# Matching a Helical Minibinder to a Mixed Polar and Greasy Surface

The target is a dinitrogenase iron-molybdenum cofactor biosynthesis domain-containing protein from unclassified Planctomycetota, and the binder is a 73-residue helical minibinder. The site poses a mixed chemical problem. A target helix presents the greasy residue L103 among polar neighbors such as N99, T100, S104 and S107. Beside it lie a strand, G39 to V41, and a loop carrying the charged residues E37 and R38. A binder must cover the greasy patch while satisfying the polar and charged groups around it.

Every structure and outcome described here was computed by a prediction model, not measured. Whether any of these designs binds in reality is unknown.

Target sequence: MNPNDGRRRIALPLTGGRLAEHFGRCEQFVIYQTDPERGSVGPCEMVAAPPHQPGMLPGWLAEKGVDVIIARGMGPRAVREFESRGIEVVVGATDDHANTIILSYLSGDLASGGNVCDH

Starting binder sequence: MDYKEFFSKEFPKMSHEERIEAAKELVKEGMTREETKEAFRILRAQGSEADAVFVESWNEMMRLIDEREAAAQ

Predicted starting complex, target first:
Amino acid sequence: MNPNDGRRRIALPLTGGRLAEHFGRCEQFVIYQTDPERGSVGPCEMVAAPPHQPGMLPGWLAEKGVDVIIARGMGPRAVREFESRGIEVVVGATDDHANTIILSYLSGDLASGGNVCDH
Amino acid sequence: MDYKEFFSKEFPKMSHEERIEAAKELVKEGMTREETKEAFRILRAQGSEADAVFVESWNEMMRLIDEREAAAQ
Repeated sequence: MNPNDGRRRIALPLTGGRLAEHFGRCEQFVIYQTDPERGSVGPCEMVAAPPHQPGMLPGWLAEKGVDVIIARGMGPRAVREFESRGIEVVVGATDDHANTIILSYLSGDLASGGNVCDH
Repeated sequence: MDYKEFFSKEFPKMSHEERIEAAKELVKEGMTREETKEAFRILRAQGSEADAVFVESWNEMMRLIDEREAAAQ
């Protein structure tokens, strides 16, 4: 039985209140509790990013129960690090506003830059 | 009501309370989760951004659809 009952915790890296250009150079993460099956967005929380240390974020986010990270781009090593900890990586977000990005994800319509051109 | 025209022209101008009342009417008329997702895509095509009030309206739509489906069992 899935204890989350289909809910997903989704993290977005932020700088200046906007989606960060790179997940490893962000000030905060916003973490949404979502129900993708129902399409709903529950409460979100803002968490200060830890002091930057390469390779620390996948483990740190996994400890916070994050299931998905959405970023503008991510290199293949970082993708493997997140996936090894059970975190799905979604790249290609082109919007700056977290609410817009989360609804684009839930509606199946990430922005047109949804490929991985920025590895 | 034609939800595509409604979401392109009227919804962005509404207060939160007006959006909730419109959502109830749209669900009563049979609006689906897929149509709600399409409505968001329509608003995005116009350059609209989702603020917190928009997220509340989105969630209310999805909740009302859940209730309708539960009642239909």

In the starting model, binder helices 3 and 4 and the loop between them formed the interface. F40, F54 and W58 packed on target L103, while N59 hydrogen-bonded to the backbone of target V41. R44 formed a salt bridge with target D95, and E69 formed one with target R38. One awkward feature was binder R33, whose positive charge sat close to that of target R38. This design was the first current lead.

## R33W and E49N

This variant joined R33W in helix 3 to E49N in the loop, and was predicted to diminish binding severely. The current lead stayed in place. R33 had packed on target R38 despite the like charges, and E49 had packed on and hydrogen-bonded to target H97. The model could not place the variant with confidence, so its new contacts cannot be read. Losing the negative charge of E49 beside H97 may have contributed, but the two substitutions were not separated.

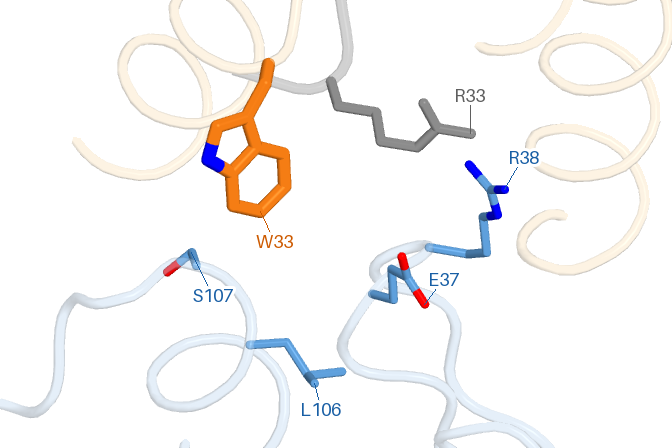
Close-up of R33W, with the old side chain gray, the new one orange and target residues E37, R38, L106 and S107 blue. In every panel, a dashed line is a polar contact in that particular model; the description keeps to bonds found in a majority of the models.

## K37R and W58H

K37R in helix 3 was paired with W58H in helix 4. The pair underperformed in silico by a wide margin, and the current lead was kept. K37 had packed on target S107; W58 had packed on L103 and hydrogen-bonded to the backbone of G39. No reliable placement emerged for the variant. Histidine is smaller and more polar than tryptophan, so it probably covered the greasy L103 less well, though K37R may also have mattered.

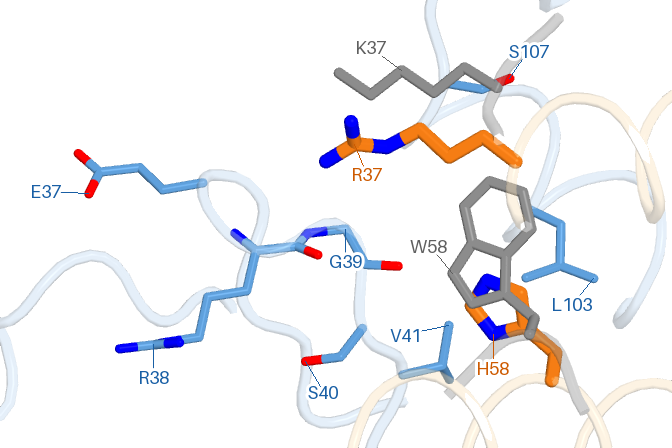
Close-up of K37R and W58H near target residues E37, R38, G39, S40, V41, L103 and S107.

## E21K, D51N and S57L

The next variant combined E21K in helix 2, D51N in the loop and S57L in helix 4. It was predicted to be harmless, roughly level with the current lead, which was retained. Residues 21 and 57 had no steady target contact before or after. N51 gained packing on target H97 and a hydrogen bond to T100, where D51 had only grazed N99. Elsewhere, R41 and R44 gained salt bridges with target D109, but F40 lost its packing on L103. These gains and losses may have offset one another.

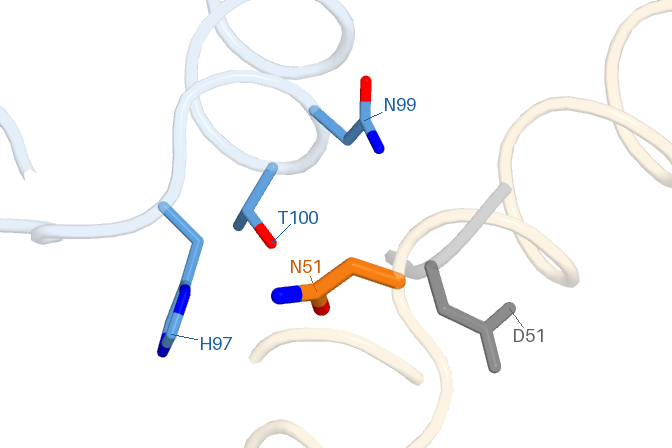
Close-up of D51N near target residues H97, N99 and T100.

## K37N and R44M

Here two helix 3 residues changed, K37N and R44M, and the variant came out far behind in the prediction. The current lead was unchanged. K37 had packed on target S107, while R44 had packed on T100 and paired its charge with D95. Methionine cannot form that salt bridge, but without a dependable pose, the contacts do not show which substitution did the damage.

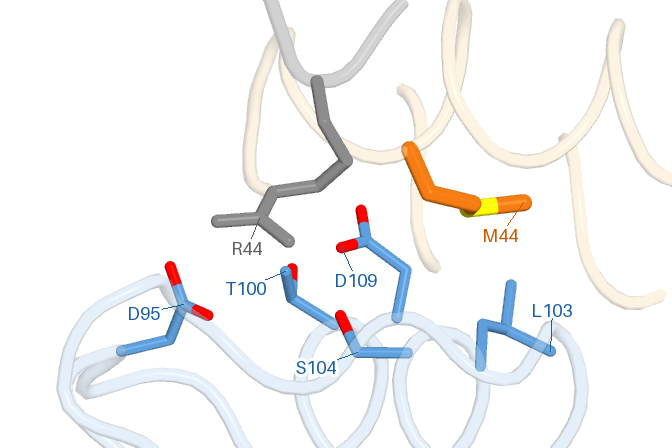
Close-up of R44M near target residues D95, T100, L103, S104 and D109.

## R33K, A50D and D66E

This variant carried R33K in helix 3, A50D in the loop and D66E in helix 4. It was predicted to bind much more weakly, so the current lead stood. R33K and D66E preserved charge. A50, by contrast, had packed on target N99 and T100 and made a backbone hydrogen bond to T100. Aspartate is bulkier than alanine and charged, so it may have crowded this close contact. The model gave no trustworthy pose to test that idea.

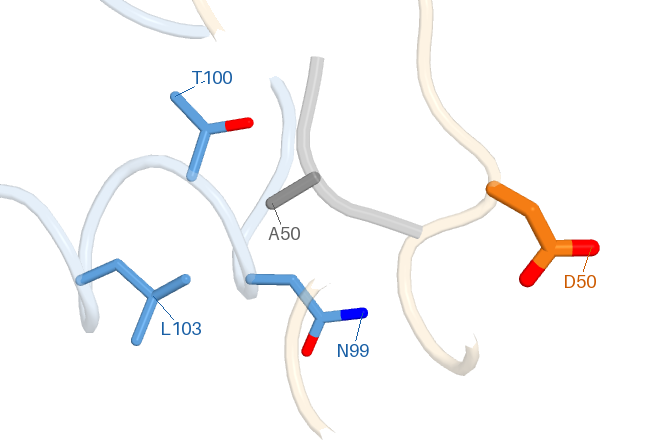
Close-up of A50D near target residues N99, T100 and L103.

## R44Y and M62F

R44Y in helix 3 and M62F in helix 4 were tried together and predicted to be very harmful. The current lead was kept. R44 had held its salt bridge with target D95 and packed on T100, and M62 had packed on G39. Both replacements were aromatic, and their rigid bulk may have fitted poorly, but the binding arrangement was too uncertain to say where.

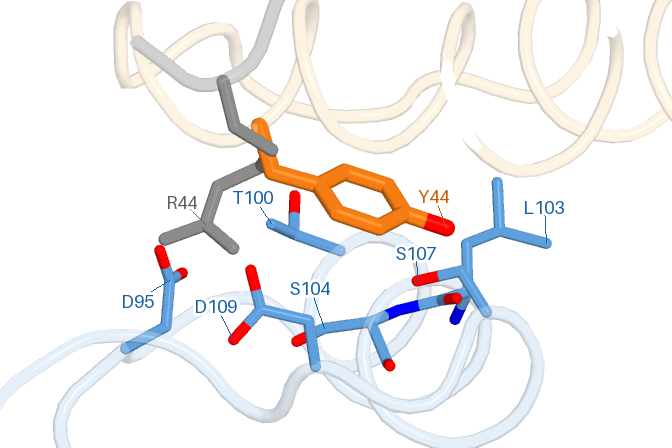
Close-up of R44Y near target residues D95, T100, L103, S104, S107 and D109.

## F54L and D66W

Two helix 4 substitutions, F54L and D66W, outperformed the current lead in silico, and both were carried forward. L54 kept the packing on target L103 that F54 had made. D66 had scarcely met target R38, whereas W66 packed on it, plausibly because tryptophan offers a much broader surface. R44 also gained packing on L103 and a salt bridge with D109, while R33 moved out of its like-charge contact with R38. The gain belongs to the pair, since neither substitution was tested alone.

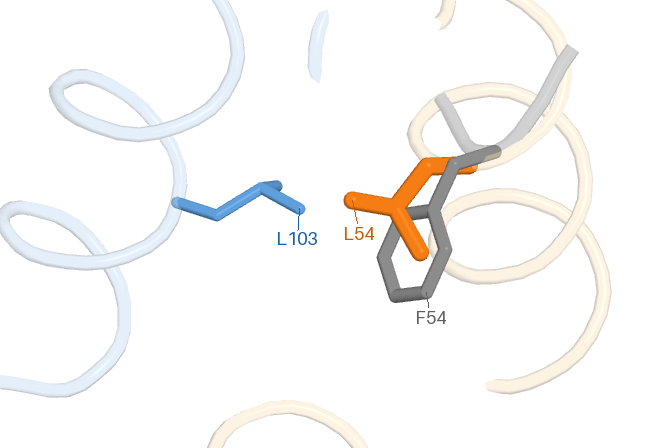
Close-up of F54L beside target residue L103.

## E49D and A52R

E49D in the loop and A52R at the start of helix 4 were predicted to be harmless, neither helping nor hurting noticeably. The current lead did not change. In that lead, E49 only skimmed target H97, and D49 made no steady contact. Residue 52 brushed N99 both before and after. Aspartate kept the negative charge of glutamate, which may help explain why so little changed.

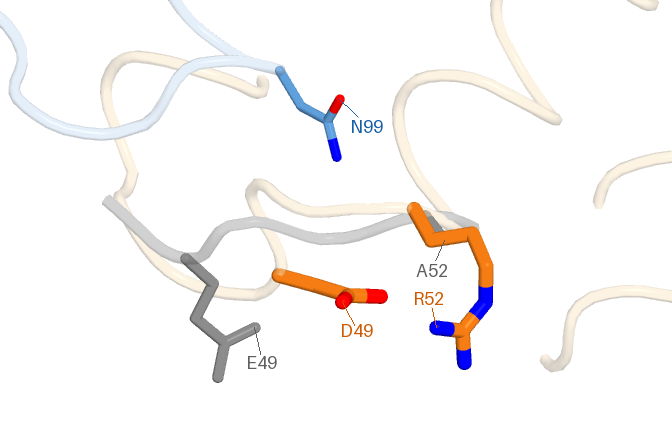
Close-up of E49D and A52R near target residue N99.

## T36V, R44L and V55I

With T36V and R44L in helix 3 and V55I in helix 4, the variant was predicted to bind more tightly than the current lead, and it took over that role. R44 had packed on target T100 and L103, hydrogen-bonded to S104 and paired with D109. L44 gave up the charged contact but packed on L103 and S104, a plausible greasy match for L103. I55 retained V55's packing on V41, N99 and L103, and residue 36 touched nothing steadily. F40 also regained L103. The three substitutions share the credit.

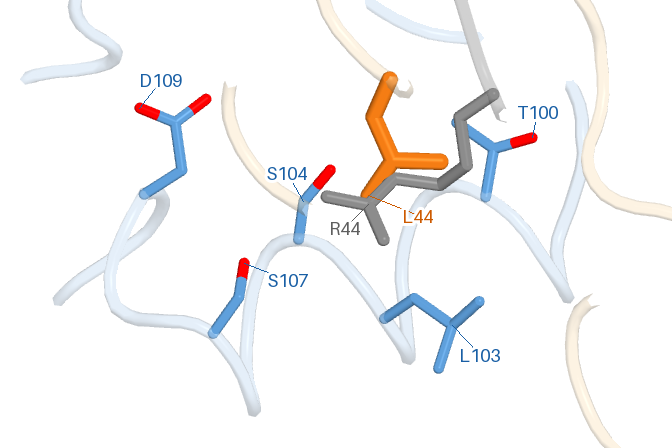
Close-up of R44L near target residues T100, L103, S104, S107 and D109.

## K37T and W66D

K37T in helix 3 and W66D in helix 4 together were predicted to diminish binding drastically, leaving the current lead in place. K37 had packed on target S107. W66 had packed on E37 and R38 and hydrogen-bonded to E37. Aspartate could not replace that aromatic surface, yet the starting design had carried D66 and still given a readable interface. Losing W66 therefore may not account for the whole collapse.

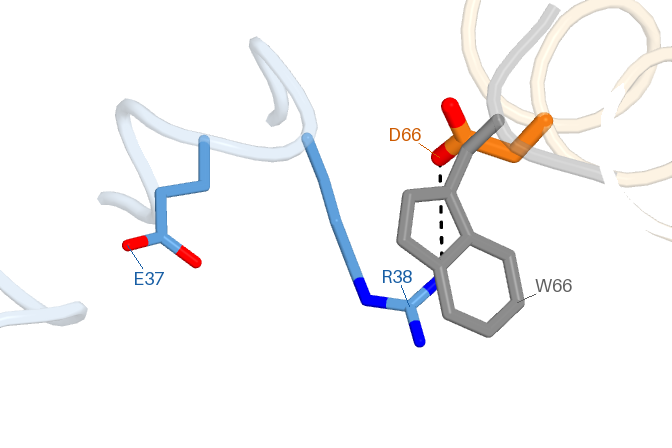
Close-up of W66D near target residues E37 and R38.

## E49T, A50N and W58V

Loop substitutions E49T and A50N joined W58V in helix 4, and the variant fell far behind in the prediction. The current lead was retained. E49 had engaged target H97, A50 had packed on N99 and T100 with backbone hydrogen bonds to both, and W58 had covered L103, L106 and S107 while hydrogen-bonding to the backbone of G39. Valine is much smaller than tryptophan and has no polar side-chain group for that hydrogen bond. With three contact residues altered at once, blame cannot be divided.

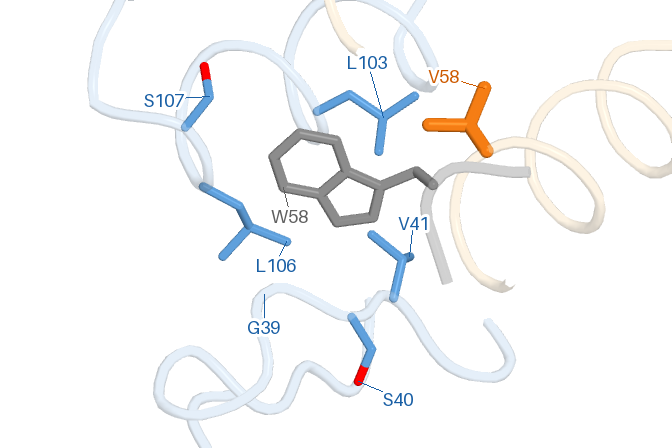
Close-up of W58V near target residues G39, S40, V41, L103, L106 and S107.

## R33F and A50P

R33F in helix 3 and A50P in the loop were predicted to be highly detrimental as a pair, and the current lead remained. R33 had hydrogen-bonded to the backbone of target R38, which phenylalanine's side chain cannot do. A50 had used its own backbone to reach N99 and T100, and proline's bulk and restricted backbone may have disturbed that contact. The model settled on no pose that could decide between them.

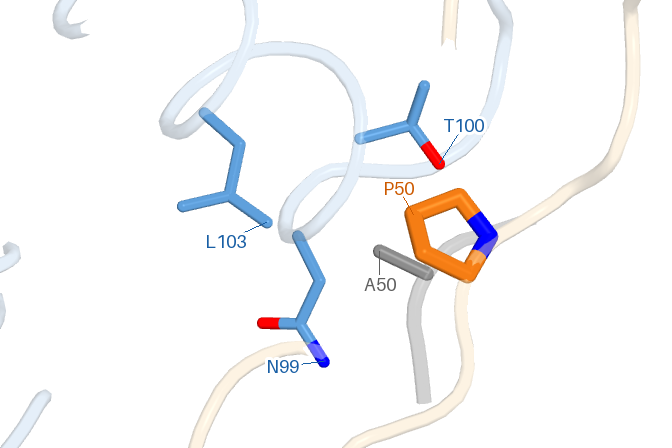
Close-up of A50P near target residues N99, T100 and L103.

## K37Y and N59I

The next variant paired K37Y in helix 3 with N59I in helix 4. Its predicted binding was much weaker, and the current lead stayed. K37 had packed on target S107. N59 had packed on S40 and V41 and hydrogen-bonded to the backbone of V41. Isoleucine's side chain cannot form such a bond, a likely cost, although K37Y could have contributed.

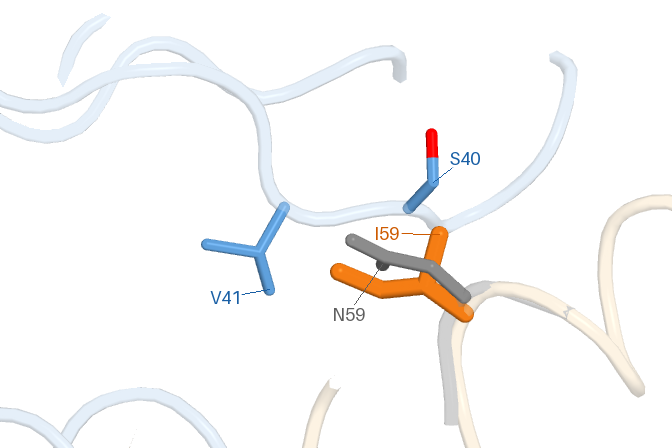
Close-up of N59I near target residues S40 and V41.

## A39G and E69D

A39G in helix 3 and E69D in helix 4 came out ahead in the prediction, and both entered the current lead. Neither residue had a steady target contact before or after, E69 having already lost its original one with R38. Meanwhile, R33 exchanged its hydrogen bond to the backbone of R38 for ones to the backbone of P36 and E37. The contacts do not explain how these substitutions produced the gain.

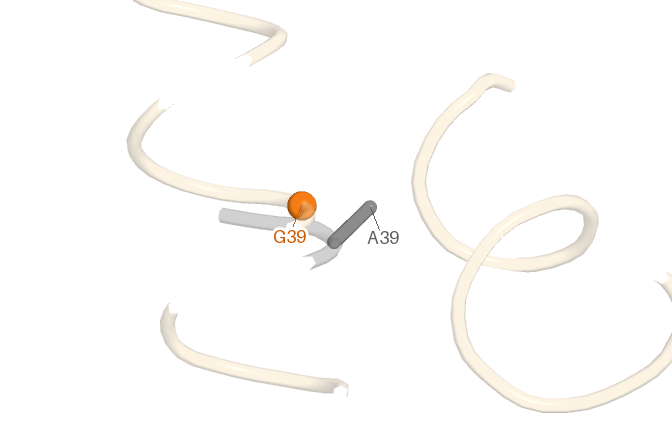
Close-up of A39G, with no target residue near enough to be drawn.

## E17A, E38A and D51N

E17A in helix 2, E38A in helix 3 and D51N in the loop left predicted binding about where it was, so the current lead was kept. Residues 17 and 38 did not touch the target steadily, and residue 51 only grazed N99 in either form. E49 lost its contacts with H97, yet the overall prediction hardly moved.

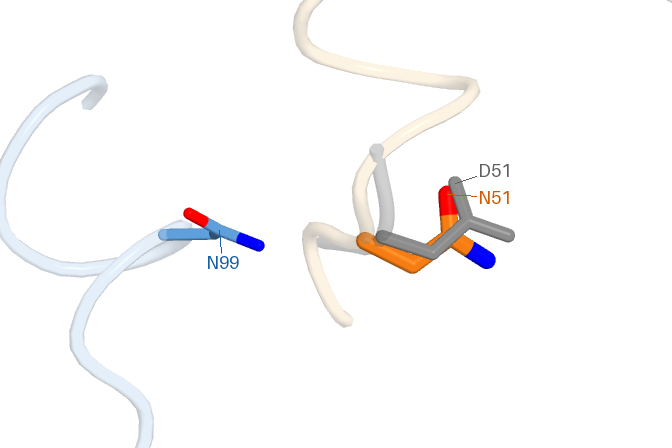
Close-up of D51N near target residue N99.

## S8E, E38A and V53N

This variant brought together S8E in helix 1, E38A in helix 3 and V53N in helix 4. It was predicted to boost binding and became the current lead. None of the three residues had a steady target contact before or after, so the interface offers no explanation. E38A had also appeared in the preceding, neutral variant, but the gain here still cannot be assigned to a single substitution.

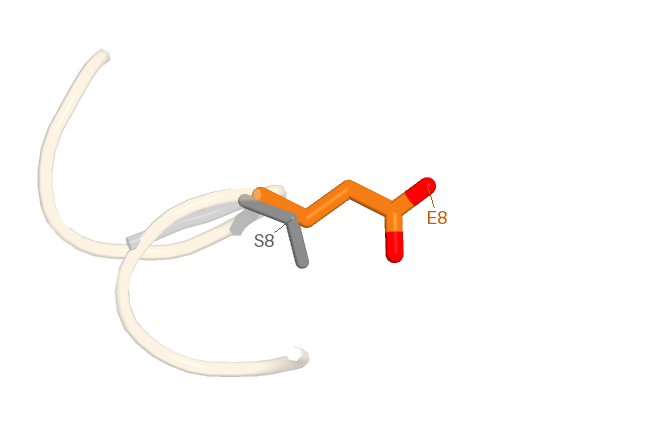
Close-up of S8E, with no target residue near enough to be drawn.

## R33L and F40R

Two helix 3 substitutions, R33L and F40R, were predicted to be severely harmful, and the current lead held. R33 had hydrogen-bonded to the backbone of target P36 and E37, and F40 had packed on L103. Putting a charged arginine where an aromatic ring had met greasy L103 was probably unfavorable, but R33L was also present and no firm pose was available.

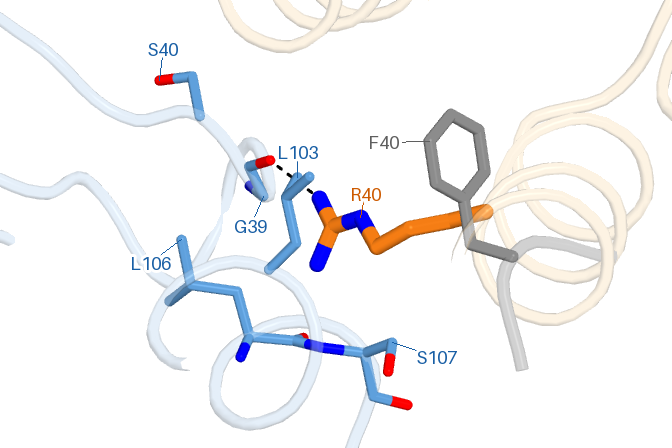
Close-up of F40R near target residues G39, S40, L103, L106 and S107.

## L44K, D51Q and L54F

L44K in helix 3, D51Q in the loop and L54F in helix 4 were predicted to bind more weakly than the current lead, which was not replaced. K44 formed a salt bridge with target D95 and met T100 and S104, but lost L44's packing on L103. Q51 gained a hydrogen bond to T100, and F54 still packed on L103. The new polar contacts may not have repaid the lost greasy one.

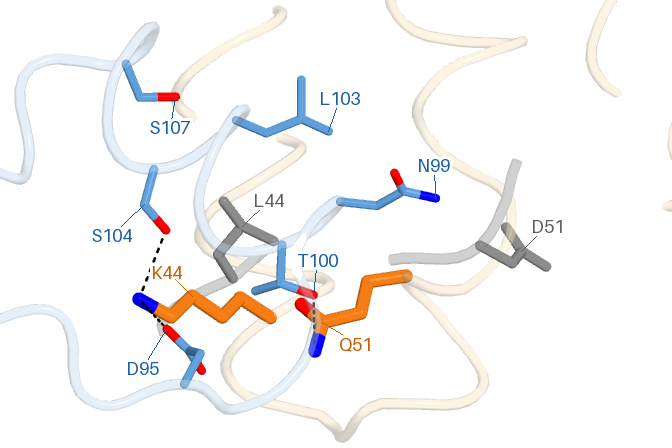
Close-up of L44K and D51Q near target residues D95, N99, T100, L103, S104 and S107.

## The best design

The best predicted design was the lead established by S8E, E38A and V53N, built on the earlier accepted substitutions. It was predicted to bind far more tightly than the starting design.

Final binder sequence: MDYKEFFEKEFPKMSHEERIEAAKELVKEGMTREEVKAGFRILLAQGSEADANLIESWNEMMRLIWERDAAAQ

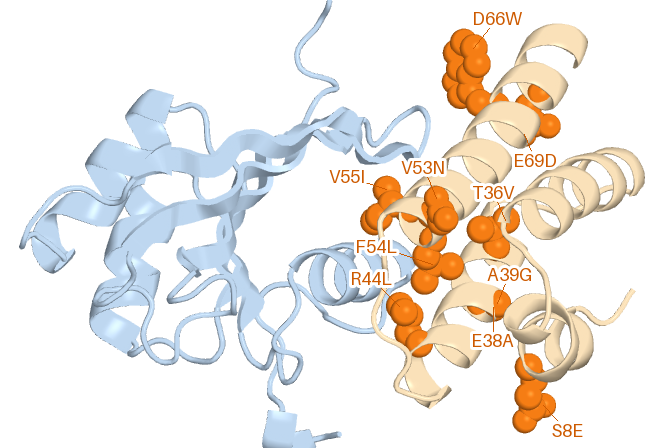
The whole final complex, with the target pale blue, the binder pale orange and side chains that differ from the start shown as orange spheres.

## What this target wants from a binder

The predictions favored a greasy center over target L103, supplied by F40, L44, L54, I55 and W58. Leucine at 44 and 54 appeared in the improved designs, while restoring a charge at 44 alongside other changes went with weaker predicted binding. At 58, tryptophan is the safest choice: both smaller replacements accompanied large losses.

Around that center, the predictions favored keeping N59 for the backbone of target V41 and small A50 beside N99 and T100. E49 suits H97, and aspartate was tolerated there, whereas uncharged replacements appeared only in failed combinations. A broad aromatic at 66 is a promising partner for E37 and R38.

R33 and K37 deserve caution. Every substitution tried at either position came with a large predicted loss, even those that kept the positive charge, but always with other changes, so their individual importance is unproven. Position 51 looked more permissive, since asparagine was twice neutral in combination. The gains that included A39G, E69D, S8E and V53N show that residues away from the interface can matter in the prediction, for reasons its contacts do not reveal.